Q: What is the target, and where does the binder sit?

A: It is a metalloprotease, or possibly one domain of it. A 64-residue minibinder lays its first and third helices across a largely hydrophobic patch of target helices and loops. All structures and binding outcomes here are computed predictions, not measurements.

Q: Here is the target sequence: MKLVISGTLLLALVVSAPTKAQQQPVQTGLGECVDFMIYGSSTLTNQVNTAPYTFVYSSSSWIDKDNKVVYVMNYTCSPTNLHGLYGAVGQVSHEMGHAFFDAPVSLAGPRDAFVKRMCTDEGRAVLNNWTARSEILDTSEGTAEIPLIASNASQLQAIILAGGEKLDERVGSSFCDNNTNSLTGENYRTFYGRWYDENVGVQSLYGTEV

And the starting binder: MEDEEKLEEFREEKTKQFLRLFYGDSVNDDNVSEIFEDLVEDEDSDLPEDEKEYLKIFVKIFYN

Backbone model:
């Protein structure tokens, strides 16, 4: 009889079926405290495992796309420092938003259009932070409240919950208006405007863009 | 490779790593299950509130 036909297919399915707790290893290098928390978000787990980035502690939080490094502000891995832990996870999730969802950088067109595009990328990073926060909040049954990494987190949350068209653009605009770049201390809108001013000259050498 | 065996090895390894945050290298393959059960079932635990909260989060993520 041909009931032998199911063995090969069943073996493949059994071997490949993960459990709910996202049982793929997470080893960011930021320490076991951060790694344990990341397991609470299937989105963030997949992002840190598939991104070609290394993660290190630093005095500021940012992403170096050229060298493939995510910098996270210093945190001591300790079960008695949950606020520091939540902040570190929030930073990782924000920077993974940049790693996965930033548009290619383009100096085409006017200054204000460039700033809007870069701020929309910030909006996508905030939305990624929100996704990881939401997933961890759900898996921890309301216990682990990962912050939005922003000085105007309540305002950003209100925009996100309202939803609607161009959410990334609207969140990004609010983020850039109300937050400072951790590397320079500049308002993000000022920072991206200066980036355009410093780099449009290089693009002008090819004679194709303003 | 057995799917159930891999899952149990993964969970046990993560539990051992987690318990080492509390007890250090005294946690090993021979005692991890006993230590974890004692820690989880201790309703009158002396652990600081942050440590108890972290334990609950770990249990919810890996055991629920």
């Amino acid at each position: 009889m041909k009931l032998v036909i199911s063995g090969t297919l069943l073996l493949a399915l059994v071997v490949s079926a993960p459990t709910k707790a996202q049982q793929q290893p997470v080893q960011t290098g930021l320490g076991e405290c951060v790694d344990f928390m990341i397991y609470g978000s299937s989105t963030l787990t997949n992002q840190v495992n598939t991104a070609p980035y290394t993660f290190v502690y630093s005095s500021s939080s940012w992403i170096d796309k050229d060298n493939k490094v995510v910098y996270v502000m210093n945190y001591t891995c300790s079960p008695t420092n949950l606020h520091g832990l939540y902040g570190a996870v929030g930073q990782v999730s924000h920077e993974m938003g940049h790693a996965f969802f930033d548009a290619p950088v383009s100096l085409a067109g006017p200054r204000d259009a460039f700033v809007k595009r870069m701020c929309t990328d910030e909006g996508r990073a905030v939305l990624n932070n929100w996704t990881a926060r939401s997933e961890i909040l759900d898996t921890s049954e309301g216990t682990a409240e990962i912050p939005l990494i922003a000085s105007n987190a309540s305002q950003l949350q209100a925009i996100i919950l309202a939803g609607g068209e161009k959410l990334d653009e609207r969140v990004g605009s609010s983020f850039c208006d109300n937050n400072t770049n951790s590397l320079t201390g500049e308002n993000y809108r000022t920072f991206y405007g200066r980036w355009y001013d410093e780099n449009v000259g290089v693009q002008s050498l090819y004679g194709t863009e303003v | 490779m057995e799917d159930e065996e891999k899952l149990e090895e993964f969970r046990e390894e993560k539990t051992k790593q987690f318990l080492r945050l509390f007890y250090g290298d005294s946690v090993n393959d021979d005692n991890v299950s006993e230590i974890f059960e004692d820690l989880v079932e201790d309703e009158d635990s002396d652990l600081p509130e942050d440590e108890k909260e972290y334990l609950k989060i770990f249990v919810k993520i890996f055991y629920n």

Binder F10 touches target Y39, Q17 touches target E32 and F36, and K60 touches target S140 and E141. Would F10->L/Q17->R/K60->F make a stronger or weaker binder?

A: Weaker, by prediction, so the start remains the working design. The mutant has no reliable pose, and no single edit can be blamed.

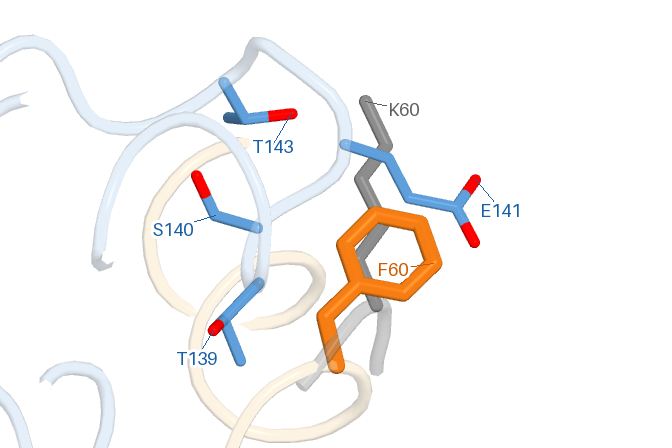
K60->F near target S140 and E141, with the old side chain gray, the new one orange and target residues blue. The close-ups each come from a single predicted structure, whose polar contacts are dashed; the description keeps to bonds found in a majority of the models.

Q: Binder F62 rests against target F36 and Y39. Is F62->N tolerated without loss of affinity?

A: No, predicted affinity falls sharply, and no convincing complex emerges. A small polar amide probably cannot replace a ring against two aromatic side chains.

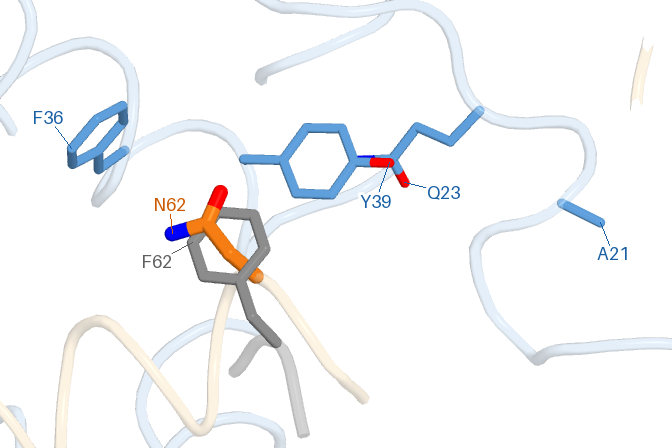
F62->N beside target F36 and Y39.

Q: Binder Y54 sits among target C33, P79, L82 and L85. Does Y54->H bind more poorly, as my colleague thinks?

A: Yes, far more poorly in the prediction, with no dependable placement. Histidine is smaller and more polar, which likely suits this hydrophobic pocket badly.

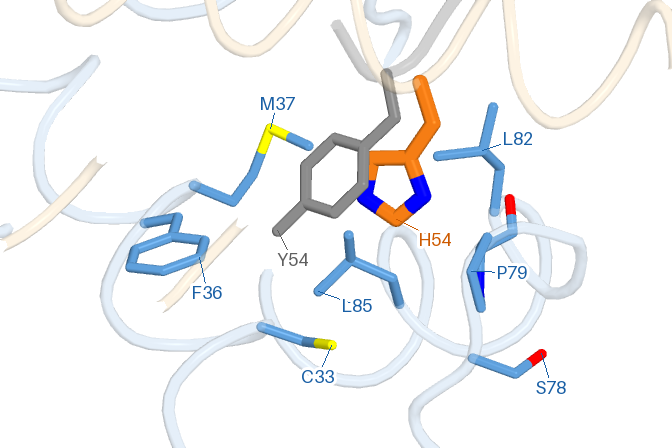
Y54->H among target C33, P79, L82 and L85.

Q: Binder E2, in a loop, has no steady target contact. Would E2->S strengthen or weaken binding?

A: It strengthens predicted binding and enters the working design. Serine makes no steady contact either. Binder D50 gains contact with target L82, but that does not clearly explain the improvement.

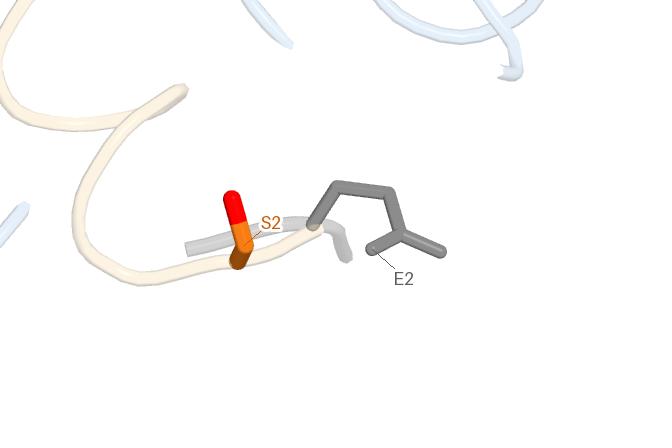
E2->S, with the old binder laid onto the new pose and no target residue close enough to draw.

Q: Binder E5, in the first helix, also lacks a steady contact. Is E5->L tolerated?

A: No, predicted affinity drops. Leucine finds no steady partner. Binder I61 gains target M37, while binder L21 loses target F36 and binder Y54 loses a hydrogen bond to the target C33 backbone. Any effect seems indirect.

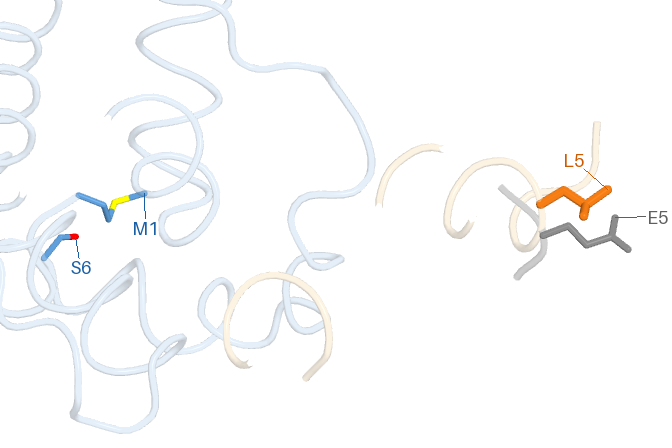
E5->L with target M1 and S6.

Q: Binder M1 has no steady contact, F18 touches target F36, and Y54 occupies its pocket, hydrogen-bonded to target C33. Is my colleague right to expect poorer binding from M1->I/F18->I/Y54->K?

A: Yes, predicted binding is far poorer, with no trustworthy pose. Burying lysine's charge is a plausible cause, though the edits are not separated.

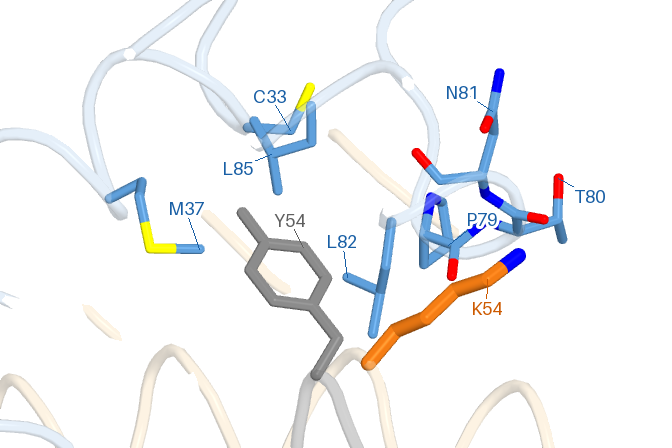
Y54->K laid onto the earlier design's pose, near target C33, M37, P79 and L82.

Q: Binder K6 has no steady contact, E53 touches target L82 and T143, and Y54 sits as before. Stronger or weaker with K6->F/E53->K/Y54->F?

A: Stronger, as modelled, and all three join the working design. Binder F6 grazes target Q23, K53 keeps both partners, and F54 contacts target C33, P79, L82 and L85. Binder L21 also gains target C77. The tyrosine's hydrogen bond appears dispensable, but no edit can take the credit alone.

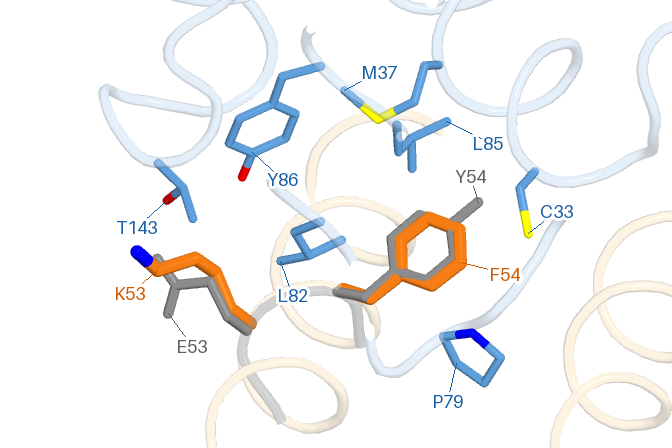
Y54->F and E53->K near target C33, P79, L82 and T143.

Q: Binder F10, F22 and K56 touch target Y39, P79 and T143, respectively. Does affinity survive F10->I/F22->A/K56->I?

A: No, the predicted loss is large. None of the new side chains holds a steady contact, the binder shifts, and its K14 and L21 lose contacts too. Removing two rings may undermine the first helix's grip, although the third edit could contribute.

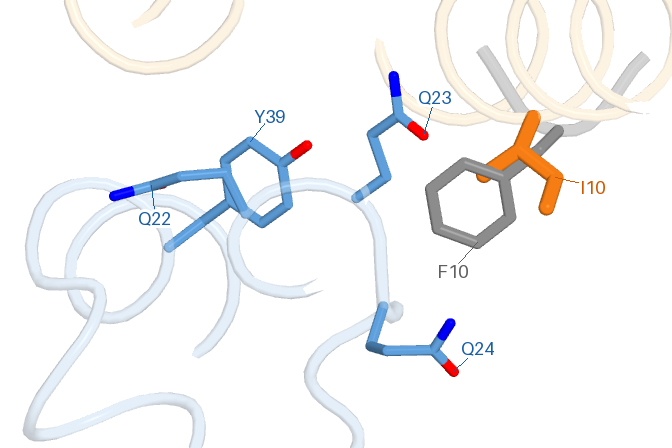
F10->I near target Q23 and Y39.

Q: Binder I57 nestles against target M37, Y86, T143 and A144. My colleague suspects I57->L binds more poorly. Is that so?

A: Yes, predicted binding is much weaker. Leucine keeps only target M37 and A144, and binder D50 loses a hydrogen bond to the target L82 backbone. The site seems to need isoleucine's branching as well as its hydrophobicity.

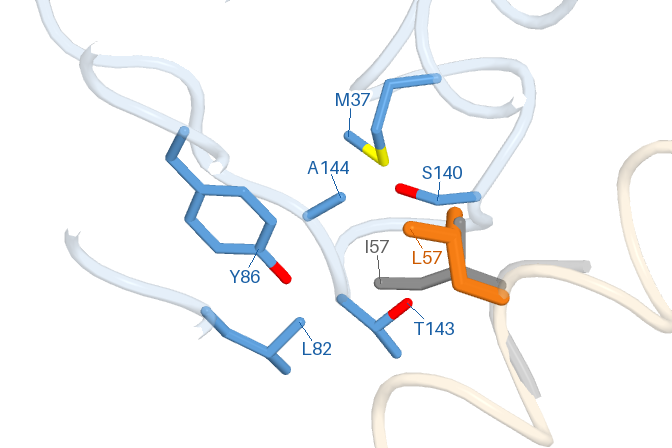
I57->L among target M37, Y86, T143 and A144.

Q: Binder Q17 lies against target E32. Would Q17->R alone give a stronger or weaker binder?

A: A far weaker one, by prediction. Arginine forms a salt bridge with target E32, while binder L21 loses target C77. These contacts hardly explain so large a drop, but they show that an added salt bridge guarantees nothing.

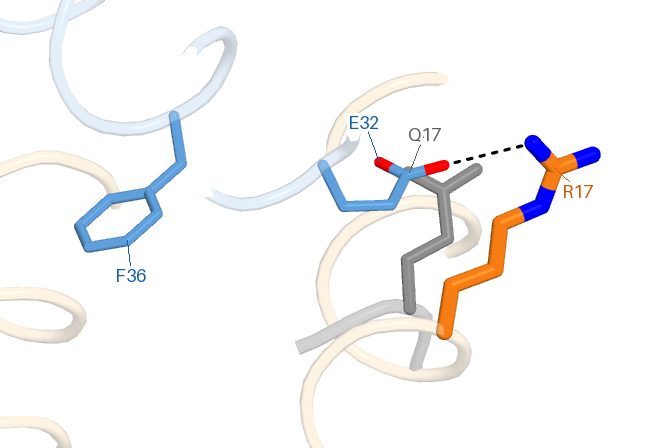
Q17->R beside target E32 and F36.

Q: Binder E51, in the third helix, touches target P79 and T80. Is E51->A tolerated?

A: Yes, predicted affinity even improves, so the working design takes it. Alanine only brushes those residues, while binder P48 reaches target T80 and binder F54 gains target M37. Removing a longer, charged side chain may let its neighbours settle closer.

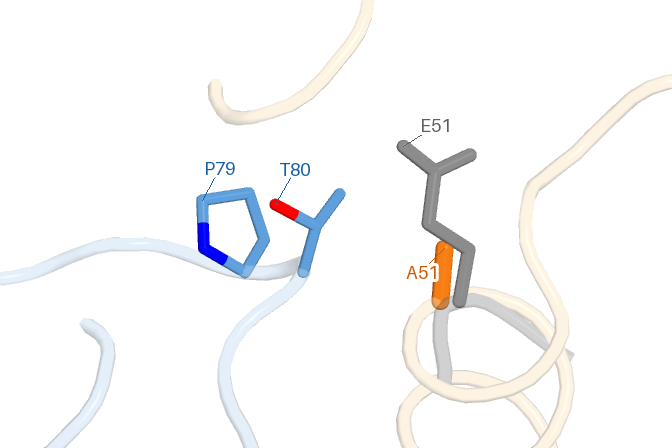
E51->A beside target P79 and T80.

Q: Binder K14 touches target F36 and Y39, and L21 touches target C33, F36 and P79. Binder K60 contacts target S140 and forms a salt bridge with target E141. Does K14->R/L21->I/K60->F weaken binding, as my colleague believes?

A: No, predicted binding is comparable, and the working design stays. All three keep their partners, and binder I21 adds target E32. The salt bridge disappears, so it either matters little or is compensated.

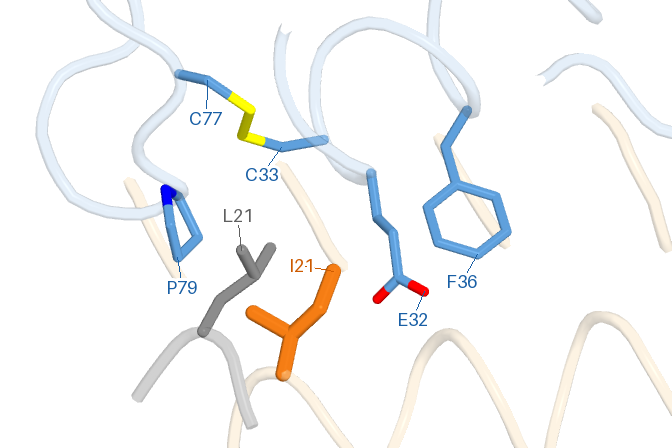
L21->I near target E32, C33, F36 and P79.

Q: Binder F22 leans on target P79. Would you call F22->Y stronger or weaker?

A: Neither; predicted binding is similar, and the edit is not kept. Tyrosine meets the same proline, and its hydroxyl apparently adds little.

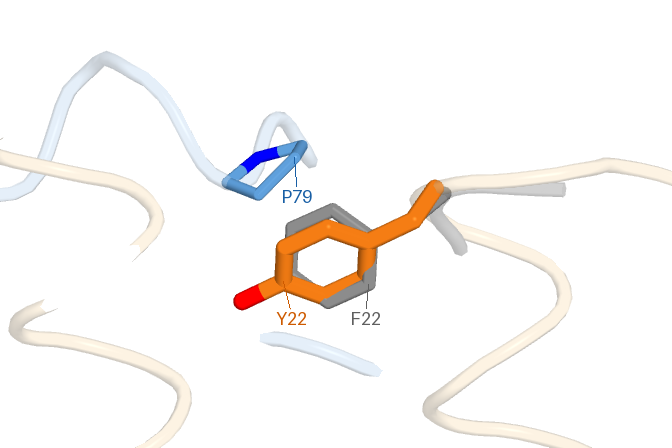
F22->Y beside target P79.

Q: Binder L21 contacts target C33, F36 and P79. Can it take L21->V without losing affinity?

A: No, computed affinity falls steeply. Valine loses target F36, the binder moves, and its F54 loses target M37. Valine is probably too short, since isoleucine keeps the F36 contact in the earlier triple mutant.

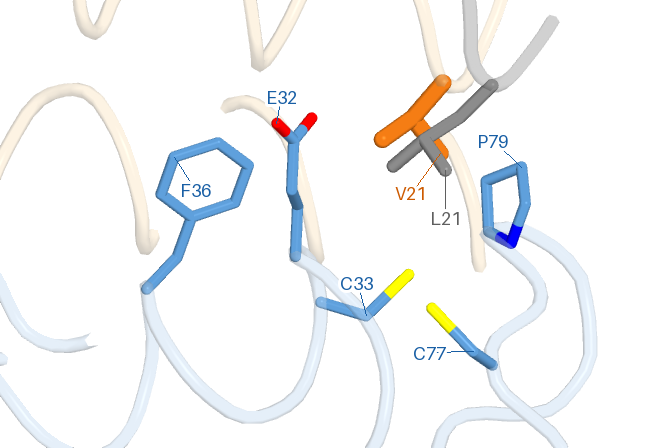
L21->V near target C33, F36 and P79.

Q: Returning to binder F22 on target P79, my colleague expects F22->I to bind more poorly. Do you agree?

A: No, the prediction is about level, and the working design keeps phenylalanine. Isoleucine still reaches the proline, suggesting that a sizeable hydrophobic side chain suffices without a ring.

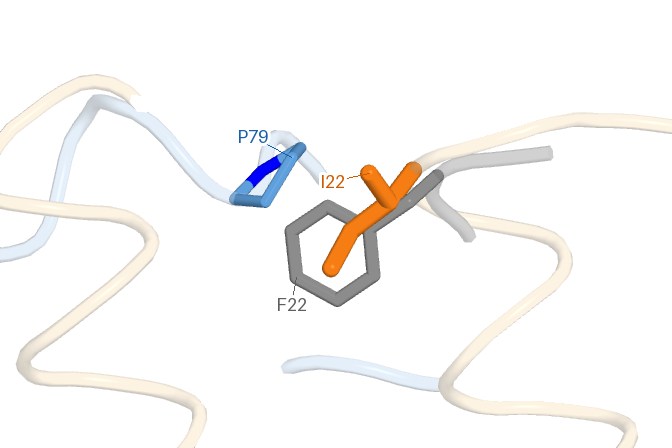
F22->I beside target P79.

Q: Binder F54 now touches target C33, F36, M37, P79, L82 and L85. Is F54->M stronger or weaker?

A: Weaker, as modelled. Methionine retains only target L82, though binder D50 gains a hydrogen bond to the target N81 backbone. A flexible chain likely fills the pocket less well than a flat ring.

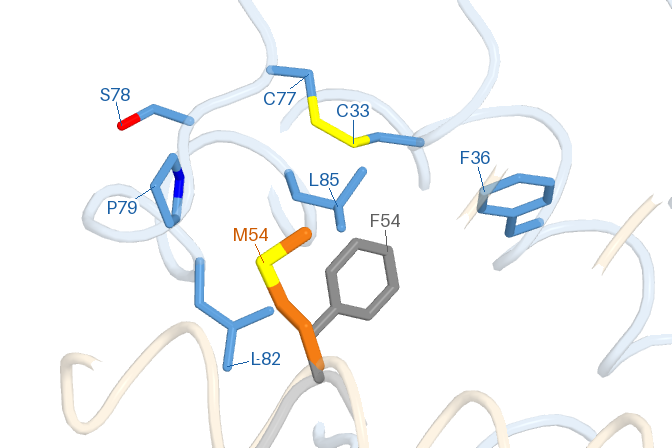
F54->M among target C33, F36, P79, L82 and L85.

Q: In that same pocket, is binder F54->R tolerated?

A: No, much of the predicted affinity is lost, and the binder's placement becomes uncertain. The pocket probably cannot accommodate a charge, consistent with the lysine-containing mutant.

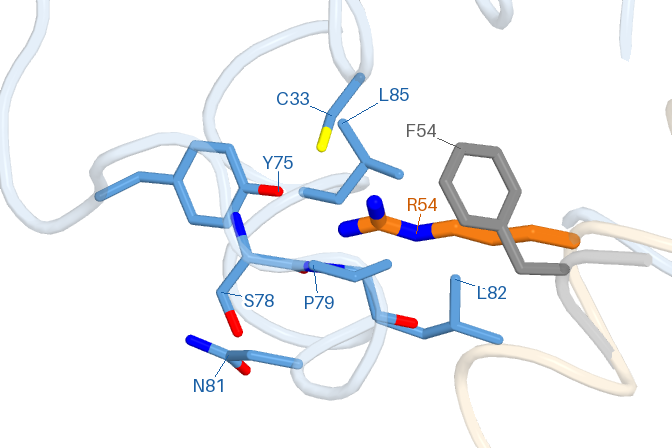
F54->R laid onto the earlier design's pose, near target C33, P79, L82 and L85.

Q: My colleague thinks F54->W, replacing the same binder ring, binds more poorly. Is that true?

A: Yes, predicted binding is weaker. Tryptophan keeps all of phenylalanine's partners, and binder Q17 and I61 even gain some, so lost contacts are not the explanation. The larger ring may fit less comfortably.

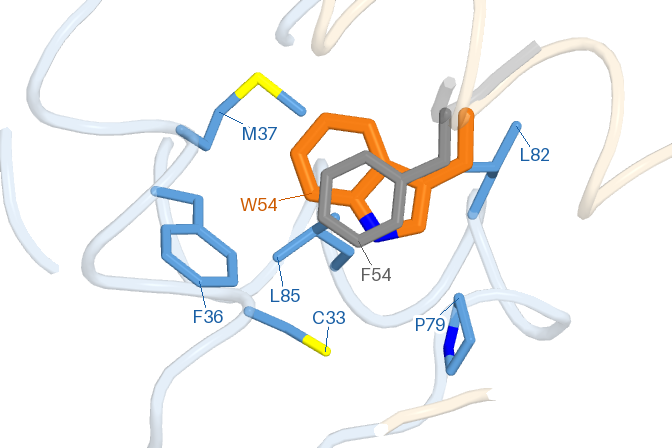
F54->W among target C33, F36, M37, P79, L82 and L85.

Q: Which design ranks best overall?

A: The one carrying E2->S/K6->F/E51->A/E53->K/Y54->F. It is predicted to bind far better than the start, with a confidently modelled interface.

Its sequence is: MSDEEFLEEFREEKTKQFLRLFYGDSVNDDNVSEIFEDLVEDEDSDLPEDAKKFLKIFVKIFYN

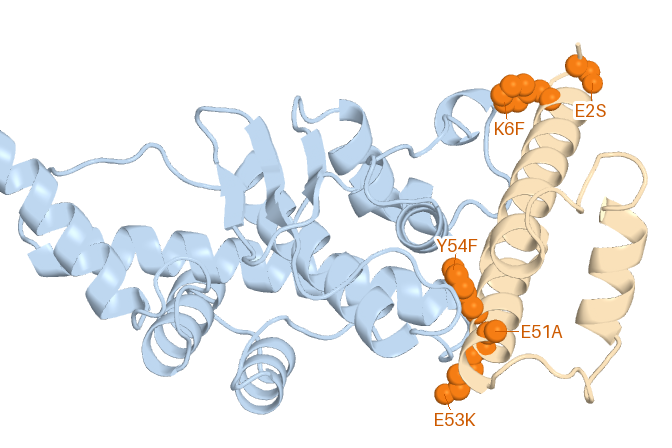
The whole final complex, with the target pale blue, the binder pale orange and side chains that differ from the start as orange spheres.

Q: What does this target want from a binder?

A: The predictions favor closely fitted hydrophobic side chains. On the binder's third helix, that means phenylalanine at 54 in the pocket around target C33, P79 and L82, isoleucine at 57 against target M37 and Y86, and phenylalanine at 62 against target F36 and Y39. Alanine does better than glutamate at binder 51, beside the target loop.

On the first helix, they favor leucine, or perhaps isoleucine, at 21 to reach target F36, while 22 accepts phenylalanine, tyrosine or isoleucine. Binder F10 and F18 look worth keeping, though that evidence comes only from combined edits.

They argue against charged, strongly polar, flexible or oversized replacements at binder 54, leucine at 57, asparagine at 62, valine at 21 and arginine at 17.